The starting design is a 71-residue helical minibinder, modelled against an RNA 2',3'-cyclic phosphodiesterase from an unclassified Spirochaetota bacterium.

Target: MDMRAFIAVNLPELIMEDIAQFIGECGKHQIDGINYVPAANIHITLKFLGDIEEDDLESISAELAGLKWKPTRIKTEGIGGFPDLPGARVLWIGLKSNPELVEIQSRIEEICRSFGIPPEEKSFKPHLTIARIKGKIGSKLLNFFKEFPRKTFGGFIPDGFHLFQSKLSPSGPSYKVIRSFKKGG

Starting binder: MRRPSRRRNPAARAERYLQRRRRLIELLIERDPFARAYFAAGDAGYSDQQALQQLQEDFAEDFEEIEEQLR

Backbone model:
């Protein structure tokens, strides 16, 4: 049986609350054509596995348990969009350069590749997705972002990373933790 | 008890994975041409798999139908 899975780092409650407040302010400038991410669903995605057989997921999970990850402070920095902010399909909160986060993501890619899940061709750019744009981002919201060119929501030291199942629900995606992986093993 | 994979040919599995992803992307764009903007080329760190995940989350009901077409 296949399940849709991804690997990610969670946010602490205080940072989630600050981001939720910011998303609320964004909504005052534009709601139409924007799906804002519920704060509880905001995470730093390390790898999207796609649809994967349960046996392969268990094998990947076992390899992930062997990873060692040094404590690191993850710091937020700025607001942006993919492909760019005026033409954004995705709005995101940026993260400051973090070599340890890049290293663990690379190790996760190596594990996944050994099970037939190829690495992504574009470089890893860690971020926090806060909205998905179905229409166009309007000038009111764009002007609001210009007032906060280096917006920050602080930083934290994560307790590890997690393997999630993504399920459909009437109110959007529902994420279930399959397994958590603490720092240092 | 650690085994790398019960499948013997990871390269063939990777090829099937990428072929399925390409087909999913094609079907999504056919259903909603606006989805093409999510897969725009560039130097940004926004991968096709990340875009696919976000479209799956936005179009969950339509995506299930599309997945059935691939089976």
């Amino acid at each position: 049986m296949d399940m849709r899975a991804f690997i990610a780092v969670n946010l602490p409650e205080l940072i989630m609350e600050d981001i939720a407040q910011f998303i609320g302010e964004c909504g005052k400038h534009q709601i139409d054509g924007i799906n804002y991410v519920p704060a509880a669903n905001i995470h730093i995605t390390l790898k999207f596995l796609g649809d994967i057989e349960e046996d392969d997921l268990e094998s990947i999970s076992a390899e992930l348990a062997g990873l060692k990850w040094k404590p690191t402070r993850i710091k937020t920095e700025g607001i942006g969009g993919f492909p760019d902010l005026p033409g954004a399909r995705v709005l995101w909160i940026g993260l400051k350069s973090n070599p340890e986060l890049v290293e663990i993501q690379s190790r996760i890619e190596e594990i996944c590749r050994s099970f037939g899940i190829p690495p992504e061709e574009k470089s890893f750019k860690p971020h926090l997705t806060i909205a998905r744009i179905k229409g166009k981002i309007g000038s009111k919201l764009l002007n609001f972002f210009k007032e906060f060119p280096r917006k920050t929501f602080g930083g934290f030291i994560p307790d590890g990373f997690h393997l999630f199942q993504s399920k459909l629900s009437p109110s959007g995606p529902s994420y279930k933790v399959i397994r958590s992986f603490k720092k240092g093993g | 008890m650690r085994r790398p994979s019960r499948r013997r040919n990871p390269a063939a599995r990777a090829e099937r994975y990428l072929q399925r992803r390409r087909r999913l992307i094609e079907l999504l764009i056919e259903r909603d041409p606006f989805a093409r903007a999510y897969f725009a080329a560039g130097d940004a760190g926004y991968s096709d798999q990340q875009a696919l995940q976000q479209l799956q989350e936005d179009f969950a009901e339509d995506f299930e139908e599309i997945e059935e077409q691939l089976r």

The binder's first helix lays Y17 against target L49, I117 and P118, while its arginines pair with nearby acidic side chains. Helix 2 leans on target R89, and the following loop sets Y46 against target F82 and V90. Helix 3 runs past target F48, R132 and Y175, and helix 4 reaches target R4.

All structures and binding effects here are computed, not measured. Each design is built from the best one so far, called the reference, and compared with it.

Following A14→V + A41→P + E57→A, the complex is predicted to be less stable. In the reference, A14 rests on target G116 and P118, A41 grazes target K122, and E57 forms a salt bridge with target R132 and a hydrogen bond with Y175. Losing those polar bonds could be costly, but the variant has no reliable pose and no single mutation can be blamed.

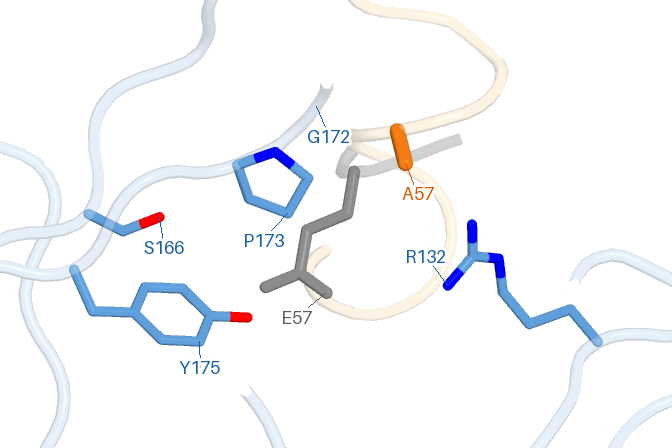
E57→A near target R132, P173 and Y175, with the old side chain gray, the new one orange and target residues blue. Here and below, any dashes link polar atoms that lie close in one sampled model; the description keeps to bonds found in a majority of the models.

D58→L makes predicted binding little different. The helix 3 aspartate hydrogen-bonds to target N35 and pairs with R132, whereas leucine lies against target R132, I133 and K134. Nonpolar contact may make up for the lost bonds. The reference keeps D58.

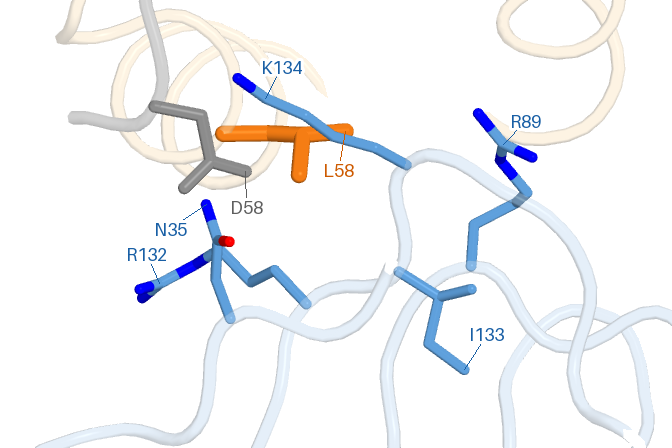
D58→L beside target N35, R132, I133 and K134.

With Y38→M, the binder is expected to hold about as tightly as the reference. The helix 2 tyrosine touches target R89 and hydrogen-bonds to the backbone of I133. Methionine keeps the R89 contact and trades the bond for packing against target F82, apparently an even exchange. It is not carried forward.

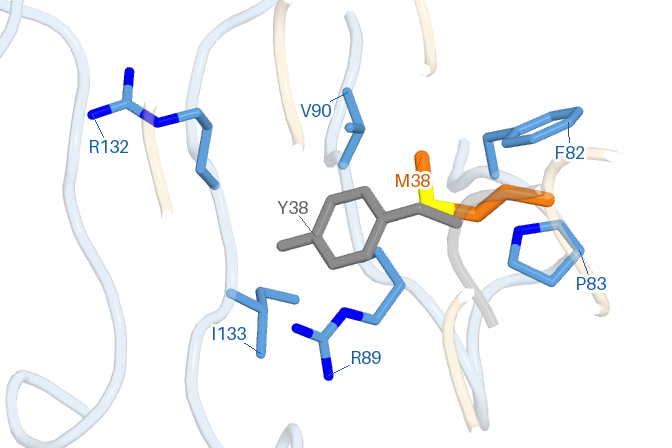
Y38→M among target F82, R89 and I133.

For the A37→D variant, predicted affinity rises. Both side chains sit on helix 2 against target R89, and a negative charge plausibly suits that arginine, although this model shows no salt bridge between them. Elsewhere, binder R6 gains a salt bridge with target D56. This design becomes the reference.

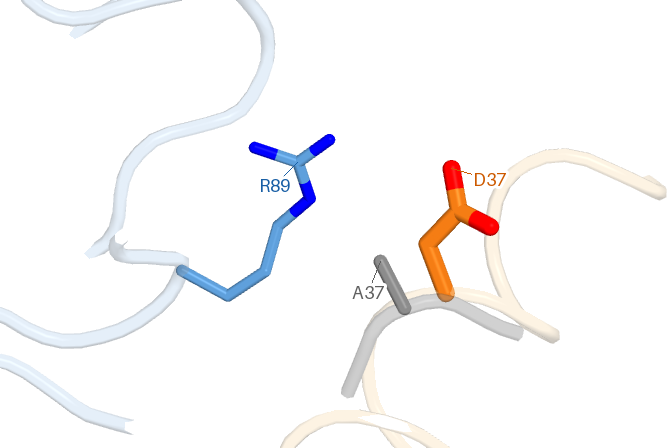
A37→D next to target R89.

The S47→K variant is predicted to bind far less strongly and is dropped. The small loop serine sits against target E120, so lysine might seem a natural partner, yet the variant cannot be placed with confidence. Crowding or repulsion from nearby target K122 is a possible cause.

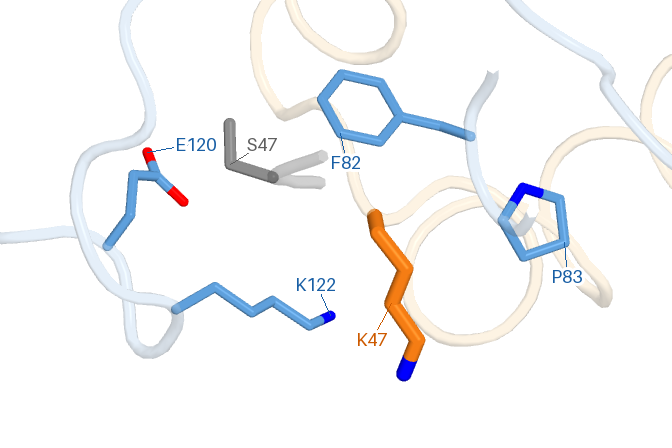
S47→K laid onto the earlier design's pose, with target F82, P83, E120 and K122.

The F34→D form grips the target about as tightly in the model. Phenylalanine on helix 2 touches target K134, while aspartate finds no lasting partner, and binder R6 also lets go of target D55 and D56. These contacts appear dispensable, and the reference is unchanged.

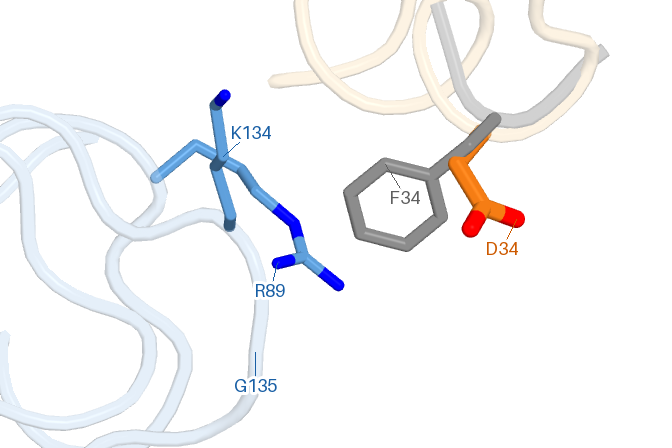
F34→D near target R89, K134 and G135.

Following D37→I, the modelled complex is less stable. Isoleucine touches target P83 instead of R89, which now pairs with binder D32. Aspartate has outperformed both alanine and isoleucine here, suggesting that charge serves this position better than nonpolar surface. D37 stays.

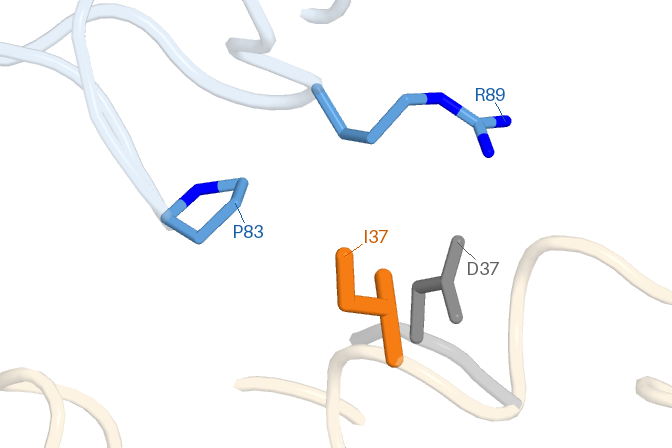
D37→I with target P83 and R89, the old binder laid onto the new pose.

Y17→R + D37→A + Y46→F makes predicted binding much weaker. Arginine at 17 reaches target D56, but gives up tyrosine's packing on target L49 and I117 and its hydrogen bond to the L49 backbone. F46 still touches target F82 and V90, and A37 still touches R89. Undoing the earlier gain at 37 probably contributes, though the other mutations' shares are unknown. None is kept.

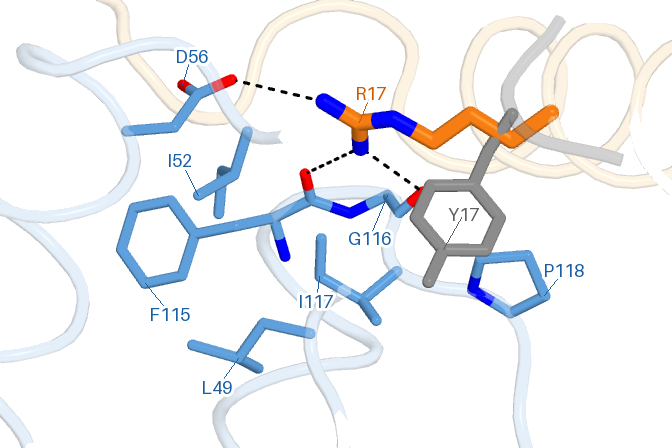
Y17→R among target L49, D56, I117 and P118.

With G45→D + Q54→Y + Q56→D, the binder is expected to hold far more loosely. In the reference, loop residue G45 skims target F82, K122, S123 and K125, while Q54 and Q56 on helix 3 hydrogen-bond to target T129 and R4, respectively. Added bulk at 45 or 54 may not fit, but without a trustworthy pose that remains a guess. The reference stands.

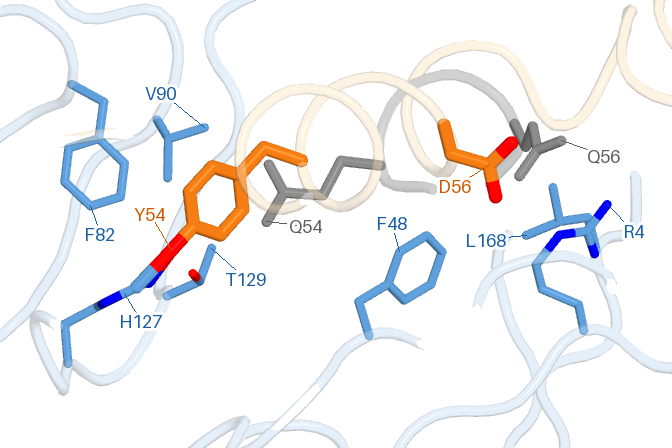
Q54→Y and Q56→D with target R4, F48, V90 and T129.

For the R6→Y variant, computed affinity stays roughly level. Arginine in the N-terminal loop forms salt bridges with target D55 and D56, and tyrosine makes no consistent contact. Such bridges may be worth little on a flexible tail. R6 is retained.

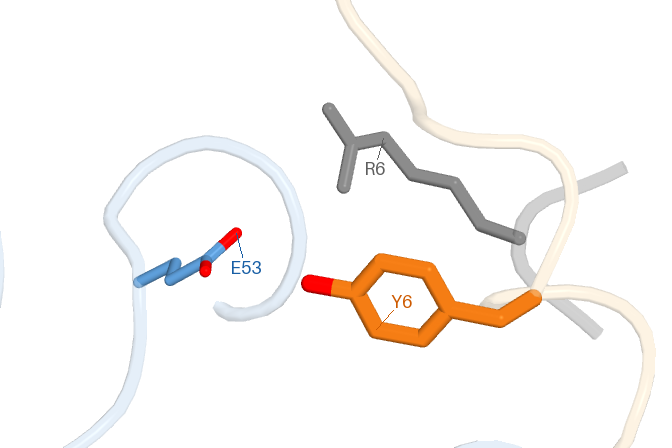
R6→Y near target E53, the old binder laid onto the new pose.

The E67→R variant is predicted to bind less strongly. The helix 4 glutamate pairs with target R4 but sits close to the like-charged D51. Arginine pairs with D51 instead, and binder Q53 loses its contact with R4. Complementing target R4 seems to matter more than relieving the repulsion, so E67 stays.

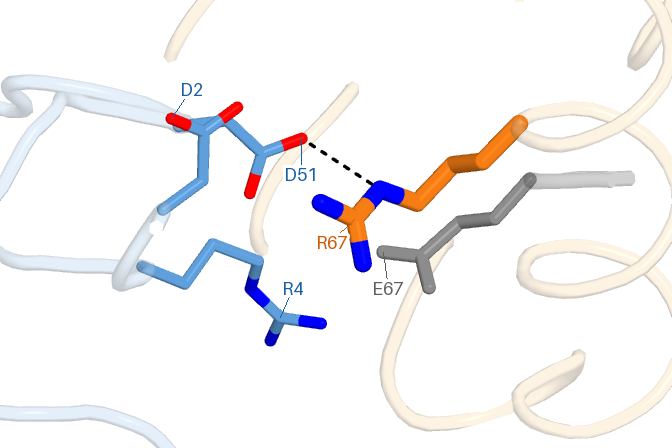
E67→R beside target D2, R4 and D51.

The D32→E form grips the target more tightly in the model and becomes the reference. Neither version of this loop residue touches the target consistently. Binder Y38 gains contact with target R132 while R6 loses its salt bridges, but the contacts do not readily explain the improvement.

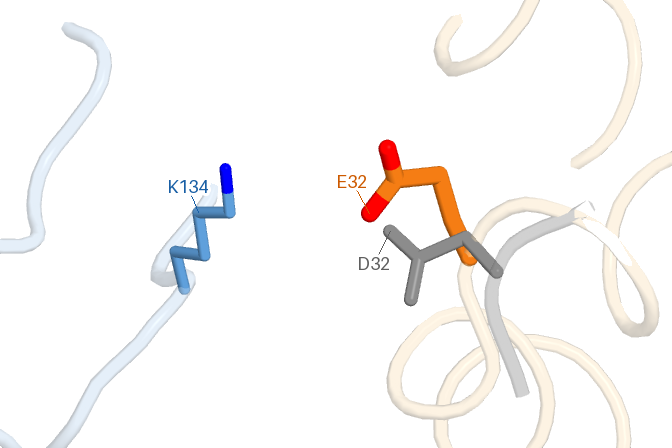
D32→E shown with target K134.

Following E57→H, the complex is predicted to be much less stable. In the current reference, this helix 3 glutamate hydrogen-bonds to target S166 and Y175 and lies against L168 and P173. Histidine keeps the Y175 bond and adds one to target R132, but loses S166 and L168, and the binder shifts. The site seems to favor a flexible carboxylate over a ring, and E57 stays.

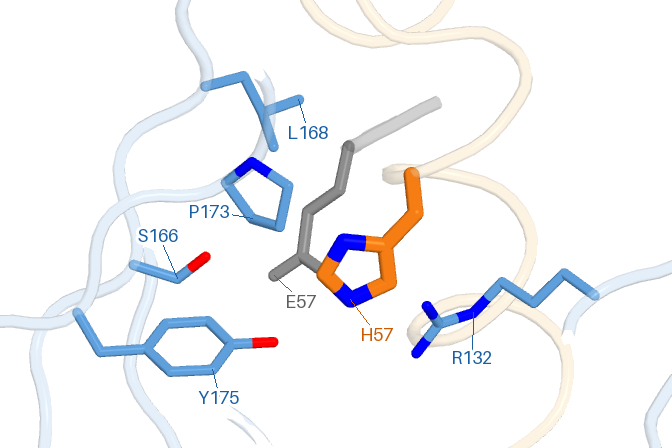
E57→H among target R132, S166, L168 and Y175.

L27→A + Y38→F + E64→L makes predicted binding stronger, and all three enter the reference. Position 27 on helix 1 has no regular target contact either way. F38 loses the hydrogen bond to target I133 but still lies against R89, V90 and R132. On helix 4, L64 meets target L168, S169 and P170, where glutamate had no stable partner. That new, largely nonpolar contact is an appealing explanation, though no design tests it alone.

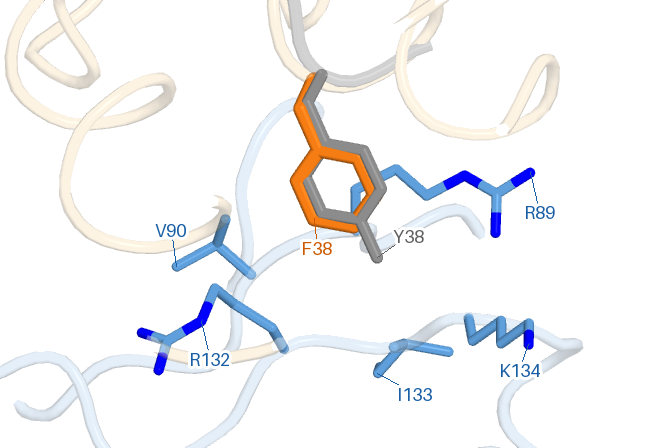
Y38→F beside target R89, V90, R132 and I133.

With R21→M, the binder is expected to hold more loosely. Arginine on helix 1 forms a salt bridge with target E120, while methionine engages nothing steadily, and binder Y46 and Q50 lose hydrogen bonds to target K122 and T129. This charge pair appears to matter more than those of R6, so R21 stays.

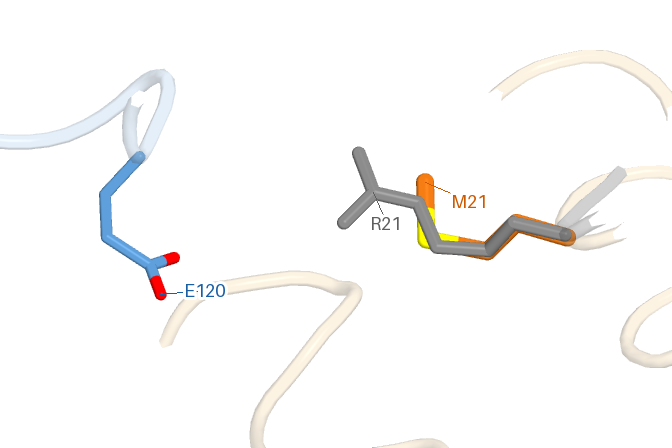
R21→M next to target E120.

The best design overall carries L27→A + D32→E + A37→D + Y38→F + E64→L. It is predicted to bind far better than the start, with a confidently modelled interface in which D37 forms a salt bridge with target R89.

Final binder: MRRPSRRRNPAARAERYLQRRRRLIEALIEREPFARDFFAAGDAGYSDQQALQQLQEDFAEDFLEIEEQLR

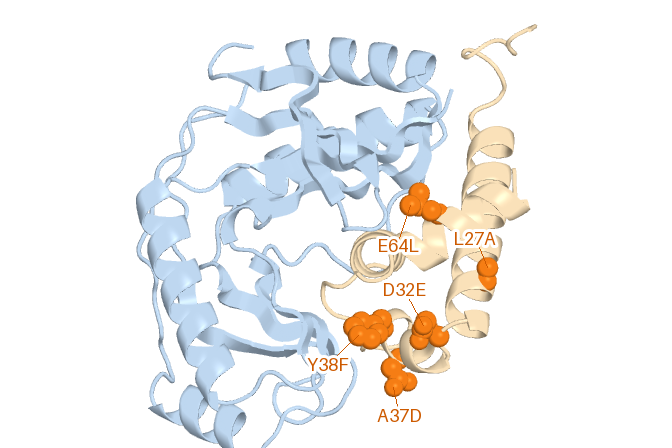
The final complex, with the target pale blue, the binder pale orange and side chains that differ from the start as orange spheres.

Against this target, the predictions most clearly favor well-placed charges on the binder's helices: arginine at 21 for target E120, aspartate at 37 for R89, glutamate at 57 for the hydroxyls of S166 and Y175, and glutamate at 67 for R4. They also prefer glutamate to aspartate at 32, for unclear reasons.

Support for the packing residues is less direct, because it rests largely on combined mutations. The best model has tyrosine at 17 against target L49, I117 and P118, aromatic rings at 38 and 46 around target V90, and leucine at 64 against target L168 and P170, with helix 3 glutamines supplying hydrogen bonds. Binder positions 6, 34, 38 and 58 tolerate the single substitutions tried. The predictions argue against replacing the small serine at 47 with lysine, putting histidine at 57, making 21 or 37 nonpolar, or reversing the charge at 67.